Designing a minibinder for a DUF218 protein from Dubosiella newyorkensis

A lone glutamine sits in a run of greasy side chains on one helix of our target, the DUF218 domain-containing protein from Dubosiella newyorkensis. That helix and some nearby loops form the site for a 66-residue minibinder. Every structure and outcome here comes from computational prediction, and none has been measured in an experiment.

The target sequence, which may be one domain of the protein: MFSKFTSKLLIFSSLACLLTYFYFFRIPKKPAKPLQYALLLGCPSKDDGSYSTSQKNRCELAIEAYRQNKYQVLIISGGAVKNKWIEAEQMKKYIQARCDIPMILEPHAKNTYENMKFTKELIDTNSILILTSSVHASRANALARQFFKHPVLWTYKDRSWKHKWREFLSRLVYIQFEIKKKWTRIV

The starting binder: MDFEKEAKKLLKELKETDDFEKYYGKNFAMIFILMFEAMLHPKFANTKDYKEFDKLNTKKQLEFQR

Computed backbone of the complex, before any changes:
């Protein structure tokens, strides 16, 4: 009796967790139409101020998307987090040397939540093109949907298993916070 | 299962670690279990070890979340 009931409860709970995981981390399809704004999510420079591989990849994605006429104005968001180098400023320098893109800097954000929040405060838009790695895309989308009605993602492929493992753990942390937040509202 | 003992064990390990990613990767299942137990049982949620664990763990999770 208890064994069968316990088994059914475990199966239901497991399915609910799995469905919740995939729902929160779903990725929308690319837009058919250009957007006015794109958000480039910052990432750290190397400690000596040289560009990291992630910075180069993200900046090249922004240049590629601009040349394909996918957006008109680039918001670059990211403060000094890992080291003294302001992520938005460093990524602006990279892009300016290679392509003439209209830019707005958000140089204070310390995490992805703040990237979205501070960008929403700078521009009043419902639609925004988010530029990031394929590994980070799903969590970036989940956070963007809290601030923008129609976020759309454009990504580059990241094959790092260490980045994938870190992202999996980051998704679990995100789920814990969302559960705690919703629980506090109910109680 | 002795949830207060598990909370004390997780808190000790959390205080001793210098690598939260490794700590969380090892322990995330128990961390989830303790979270749900605390949600369902206020007596456990209000124990000293769980409260201290939850405070430190939340701080480390916010720092980890980028």
């Amino acid at each position: 009796m208890f064994s069968k009931f316990t088994s059914k409860l475990l199966i239901f709970s497991s399915l609910a967790c799995l469905l919740t995981y995939f729902y929160f981390f779903r990725i929308p399809k690319k837009p058919a139409k250009p957007l006015q704004y794109a958000l480039l999510l910052g990432c750290p420079s190397k400690d000596d101020g040289s560009y990291s591989t992630s910075q180069k990849n993200r900046c090249e994605l922004a240049i590629e998307a601009y040349r394909q006429n996918k957006y008109q104005v680039l918001i670059i968001s990211g403060g000094a987090v890992k080291n003294k180098w302001i992520e938005a400023e460093q990524m602006k320098k990279y892009i300016q040397a290679r392509c003439d893109i209209p830019m707005i800097l958000e140089p204070h954000a310390k995490n992805t939540y703040e990237n979205m929040k501070f960008t929403k405060e700078l521009i009043d838009t419902n639609s925004i093109l988010i530029l990031t790695s394929s590994v980070h895309a799903s969590r970036a989308n989940a956070l963007a949907r809290q601030f923008f009605k129609h976020p759309v993602l454009w990504t580059y492929k990241d094959r790092s298993w260490k980045h994938k493992w870190r992202e999996f753990l980051s998704r679990l942390v995100y789920i814990q916070f969302e559960i705690k937040k919703k629980w506090t509202r109910i109680v | 299962m002795d949830f207060e003992k598990e909370a004390k064990k997780l808190l000790k390990e959390l205080k001793e670690t210098d690598d939260f990613e490794k700590y969380y990767g090892k322990n995330f299942a128990m961390i989830f279990i303790l979270m749900f137990e605390a949600m369902l049982h206020p007596k456990f949620a209000n124990t000293k070890d769980y409260k201290e664990f939850d405070k430190l763990n939340t701080k480390k999770q916010l720092e980890f979340q980028r």

The glutamine is the target's Q176, and the binder's Y24 and Q61 both hydrogen bond to it. Binder helix 2 lies along the target's L169, L172, I175 and I179, while helix 4 covers V173 and F177. The binder's D54 forms a salt bridge with the target's K180, and its tail reaches the target's V81 and R139.

A script chooses the mutations, which are always in the binder. Each candidate is built from and compared with the template, meaning the best design so far.

1. What happens with F36→V + F64→Y? The candidate is predicted to bind far worse. In the template, F36 rests against the target's I179, while F64 lies across R166, L169 and S170 and makes a backbone hydrogen bond to R166. Valine shortens one hydrophobic side chain and tyrosine adds a polar hydroxyl to the other. The pair leaves no reliable binding pose, so we cannot tell which change is responsible.

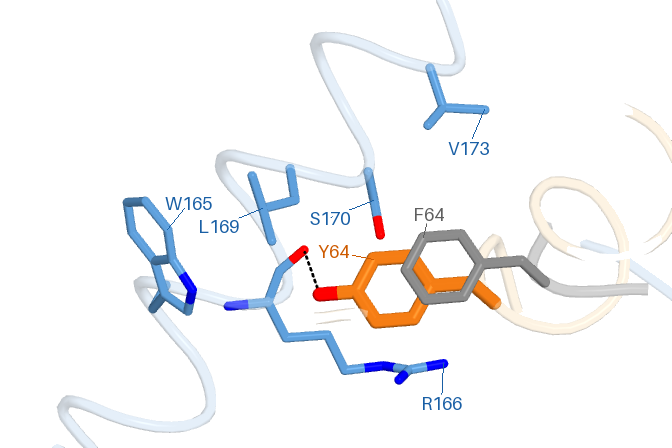
F64→Y beside the target's R166, L169 and S170, with the old side chain in gray, the new one in orange and target residues in blue. Only one of the repeated predictions is pictured each time, with dashes for its possible hydrogen bonds; a bond that most other predictions lack is treated as absent in the text.

2. How does F32→P fare? It ranks lower. The phenylalanine covers the target's L172, I175 and Q176, whereas proline only grazes Q176, and the binder's M35 also loses touch with I179. Proline offers little surface and lacks the backbone NH that a helix relies on, so it probably costs both packing and local shape.

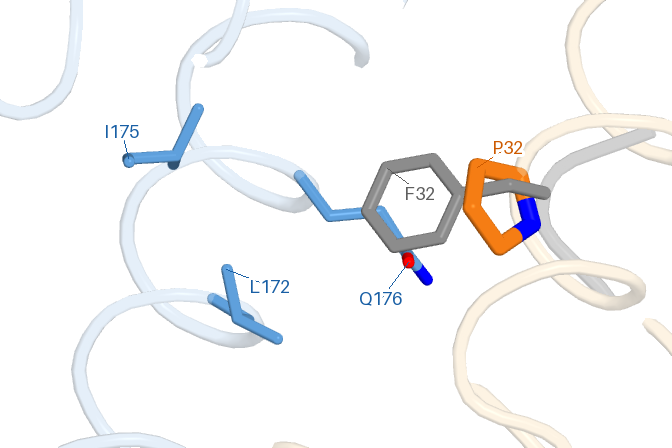
F32→P with the target's L172, I175 and Q176.

3. What does Q65→D do in the tail? The ranking is about the same, and the template stays. Glutamine hydrogen bonds to the backbone of the target's S170 and touches V173. Aspartate instead sits against N111 and forms a salt bridge with R139, in what looks like an even trade.

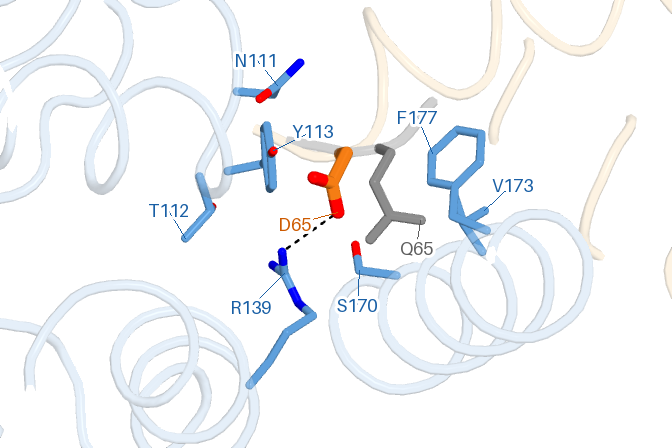
Q65→D among target residues including N111, R139, S170 and V173.

4. What about M39→F + R66→Y? This is a predicted loss. The flexible M39 fits against the target's I179, K180 and W183, while R66 touches V81 and hydrogen bonds to R139 through its backbone. With rigid rings at both positions, the binder has no dependable placement. Poor fit or the lost charge could matter, but the two mutations cannot be separated here.

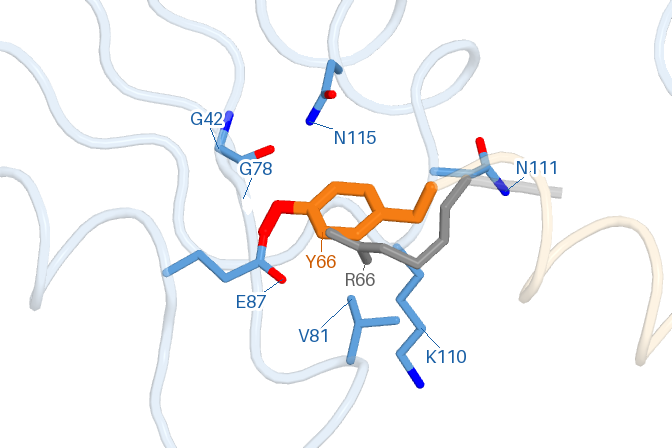
R66→Y near target residues including V81, E87 and N111.

5. Where does L62→F + E63→L lead? The modelled interaction gets stronger, and this candidate becomes the template. L62 touches only the target's F177, but phenylalanine keeps that contact, reaches N111 and E114, and makes a backbone hydrogen bond to N111. Position 63 goes from having no consistent partner to leaning on K110, whose long hydrocarbon stem can suit a leucine. Together they seem to extend the interface onto the target's loop.

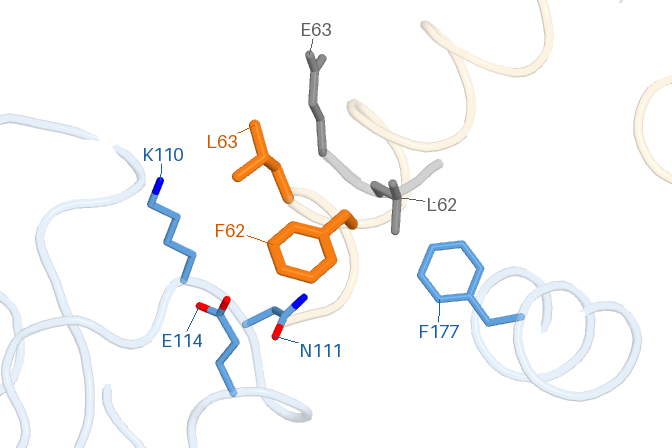
L62→F + E63→L with the target's K110, N111, E114 and F177.

6. How does the new template take F32→Y + Q65→D? It is predicted to bind better, and both mutations carry forward. Y32 retains the contacts with the target's L172, I175 and Q176 and adds a hydrogen bond to the L172 backbone. In this template, Q65 makes a backbone-to-backbone hydrogen bond with the target's T112. D65 preserves it, exchanging contacts with V173 and Y174 for the R139 salt bridge. The new polar links apparently outweigh some packing lost by the binder's Y24 on Q176 and T58 on F177. Q65→D was neutral earlier, but on a different template, so the credit stays with the pair.

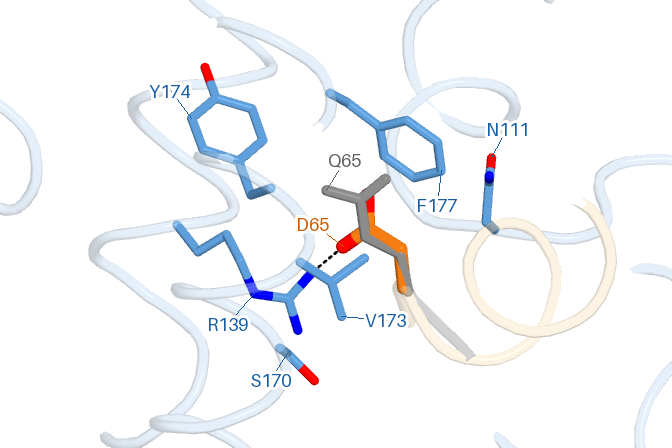
Q65→D with target residues including R139, V173 and Y174.

7. What comes of G25→A? The result is a predicted gain, and it joins the template. Glycine scarcely reaches the target's W165 and L169, while alanine's methyl group nestles against both. The binder's E21 also picks up a contact with L169. The methyl plausibly fills a small hydrophobic gap, and alanine's preference for helices may steady helix 2.

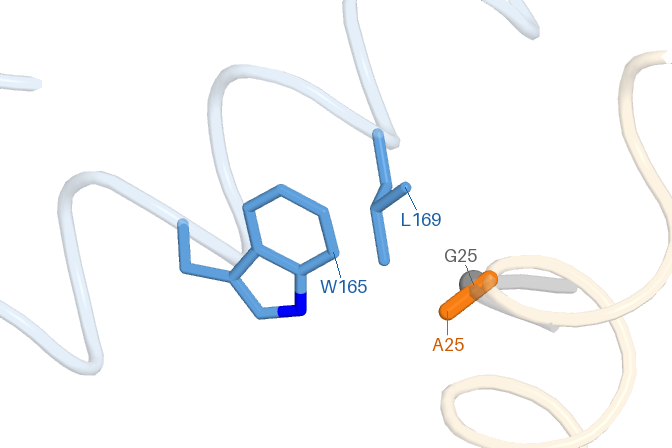
G25→A next to the target's W165 and L169.

8. What is the effect of F28→M + M39→L? The candidate ranks far lower. In the template, F28 sits on the target's L172, and M39 spans I179 and W183. Both replacements are hydrophobic, yet the prediction finds no convincing pose. Shape may therefore matter as well as greasiness, since a flat ring becomes a flexible chain and an unbranched chain becomes a branched one.

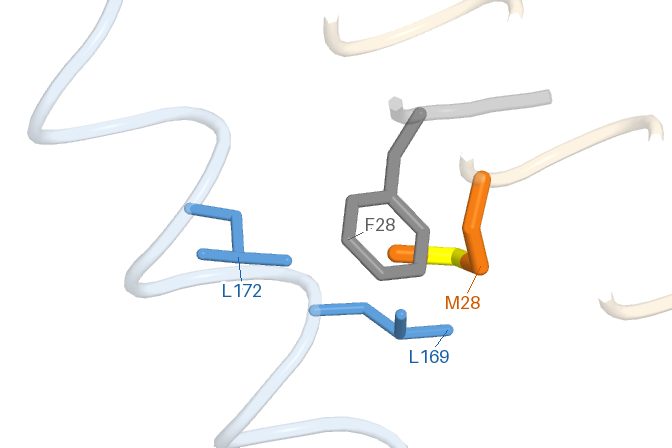
F28→M laid onto the template's pose, with the target's L169 and L172.

9. How does E21→Q turn out? The modelled interaction gets much weaker. Glutamine touches the target's R166 and L169 just as glutamate does, but the pose shifts. The binder's A25 leaves W165, and F62 and D65 lose their backbone hydrogen bonds to N111 and T112. E21 forms a salt bridge with R166 in the starting design, and although the template lacks that bridge, the negative charge may still help position the binder.

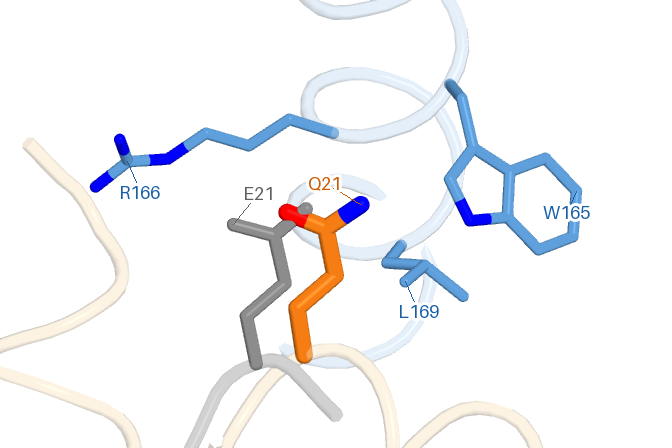
E21→Q with the target's W165, R166 and L169.

10. And Q61→F? It brings a large predicted loss. Q61 lies against the target's V173 and F177 while hydrogen bonding to Q176, and phenylalanine keeps only V173. The binder's Y32 gains a hydrogen bond to the Q176 backbone, but F62 loses its hold on N111 and E114, and R66 loses its bond to R139. Despite the greasy surroundings, this spot seems to need a slim side chain with a polar tip.

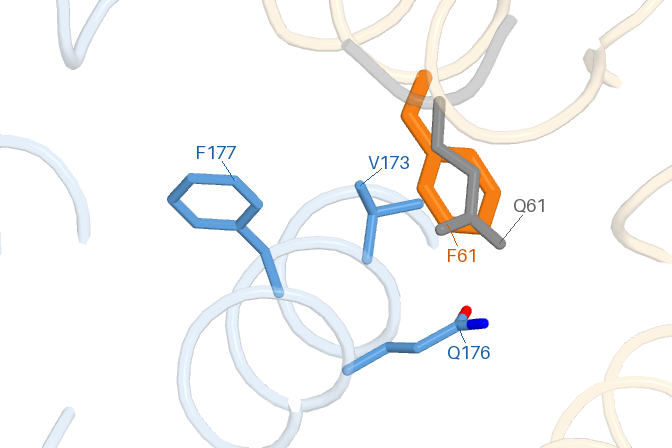
Q61→F with the target's V173, Q176 and F177.

11. What do E21→Q + F28→M do together? The pair is predicted to bind far worse. The template's E21 meets the target's R166 and L169, and F28 meets L172, but the candidate cannot be placed with any certainty. That fits the result for E21→Q alone, and the methionine offers no rescue.

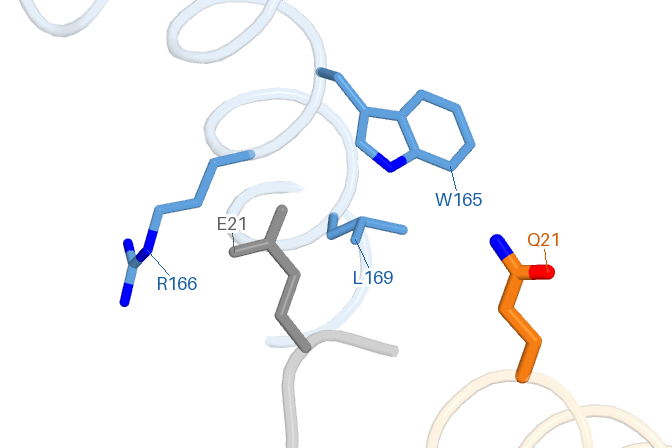
E21→Q laid onto the template's pose, with the target's W165, R166 and L169.

12. How about E21→Q + M39→L? This one ranks lower. Q21 again keeps the target's R166 and L169 as neighbors. L39 gives up methionine's contact with I179 but stays against W183 and adds a backbone hydrogen bond to it, and the binder's L40 now touches W183 too. Those additions may explain why the drop is smaller than with E21→Q alone, though M39→L is never tested by itself.

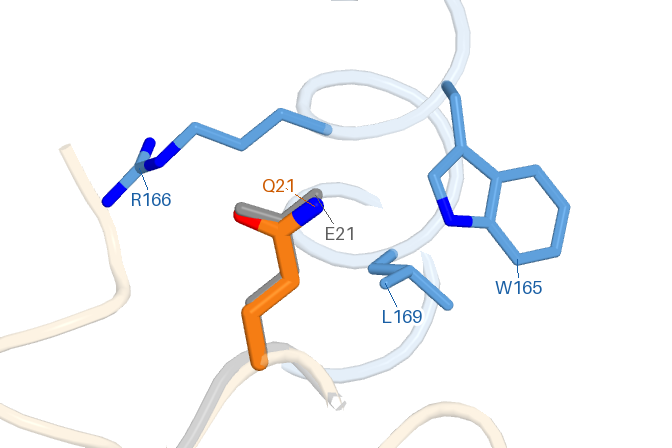
E21→Q, from the pairing with M39→L, beside the target's W165, R166 and L169.

13. What does F28→M do on its own? It is predicted to bind much worse. Methionine still touches the target's L172 and even reaches V173. Elsewhere, the binder's I31 and Y32 make new contacts with Q176, and D65 with N111. However, E21 comes away from R166 and L169, and Y24 also leaves L169. The ring probably keeps this end of helix 2 seated, and its removal could be enough to account for the earlier pairs containing F28→M.

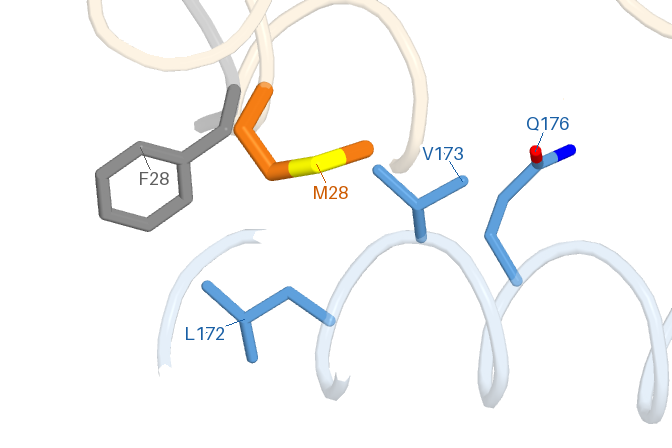
F28→M with the target's L172, V173 and Q176.

14. What follows from K22→E? The candidate ranks far lower. K22 has no lasting contact with the target, yet with glutamate there the prediction yields no trustworthy pose. The contacts do not explain this. One possibility is that another negative charge near the binder's own D18, D19 and E21 unsettles the helix.

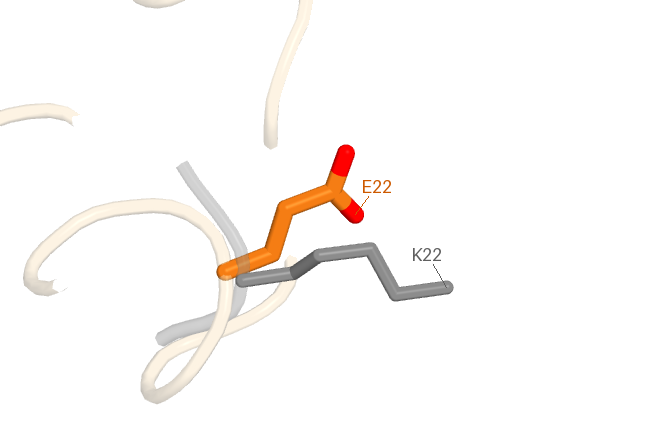
K22→E, with no target residue close enough to be drawn.

15. What does D65→M change? The modelled interaction gets weaker. Methionine keeps the backbone hydrogen bond with the target's T112 and settles against V173, Y174 and F177, but gives up the salt bridge to R139. On this template, the charge pair appears to be worth more than the added hydrophobic contact.

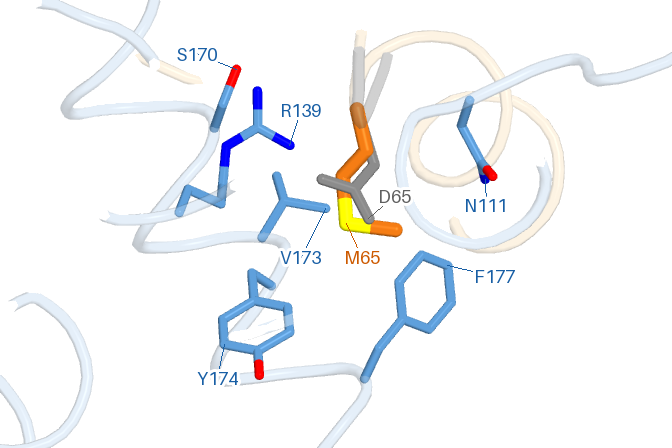
D65→M with target residues including R139, V173, Y174 and F177.

The best design is candidate 7, which carries G25→A + F32→Y + L62→F + E63→L + Q65→D. It ranks far above the starting binder, and its interface is predicted with confidence.

Its sequence: MDFEKEAKKLLKELKETDDFEKYYAKNFAMIYILMFEAMLHPKFANTKDYKEFDKLNTKKQFLFDR

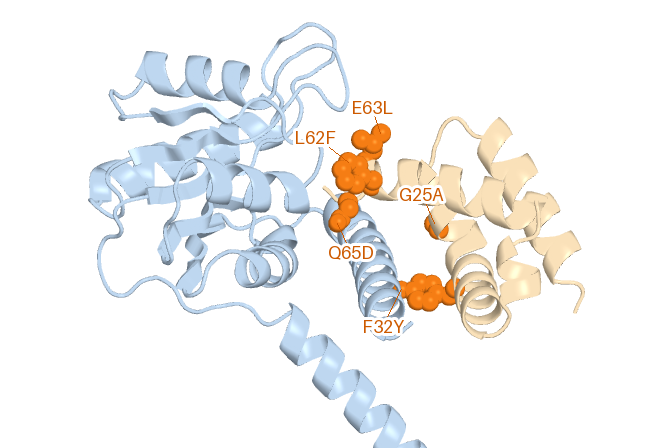
The final complex, with the target in pale blue, the binder in pale orange and the side chains that differ from the start as orange spheres.

So what does this target want? Along binder helix 2, the predictions favor well-fitted hydrophobic side chains: alanine at 25 against the target's W165 and L169, phenylalanine at 28 against L172, and a ring at 32, where the best design's tyrosine also bonds to the L172 backbone. That design keeps M35, F36 and M39 around the target's I179. Its polar anchors are Y24 and Q61 at the target's Q176, D54 at K180, and an acidic E21 beside R166.

At the binder's C-terminal end, the predictions favor F62 and L63 together against the target's K110, N111 and E114, and aspartate at 65 facing R139. The best design also retains F64 on the target's helix and R66, which now forms a salt bridge with the target's E87. The changes the predictions disfavor are neutralizing E21, reversing the charge of K22, trading the ring at 28 for methionine, putting proline at 32, and replacing the polar side chains at 61 and 65 with greasy ones.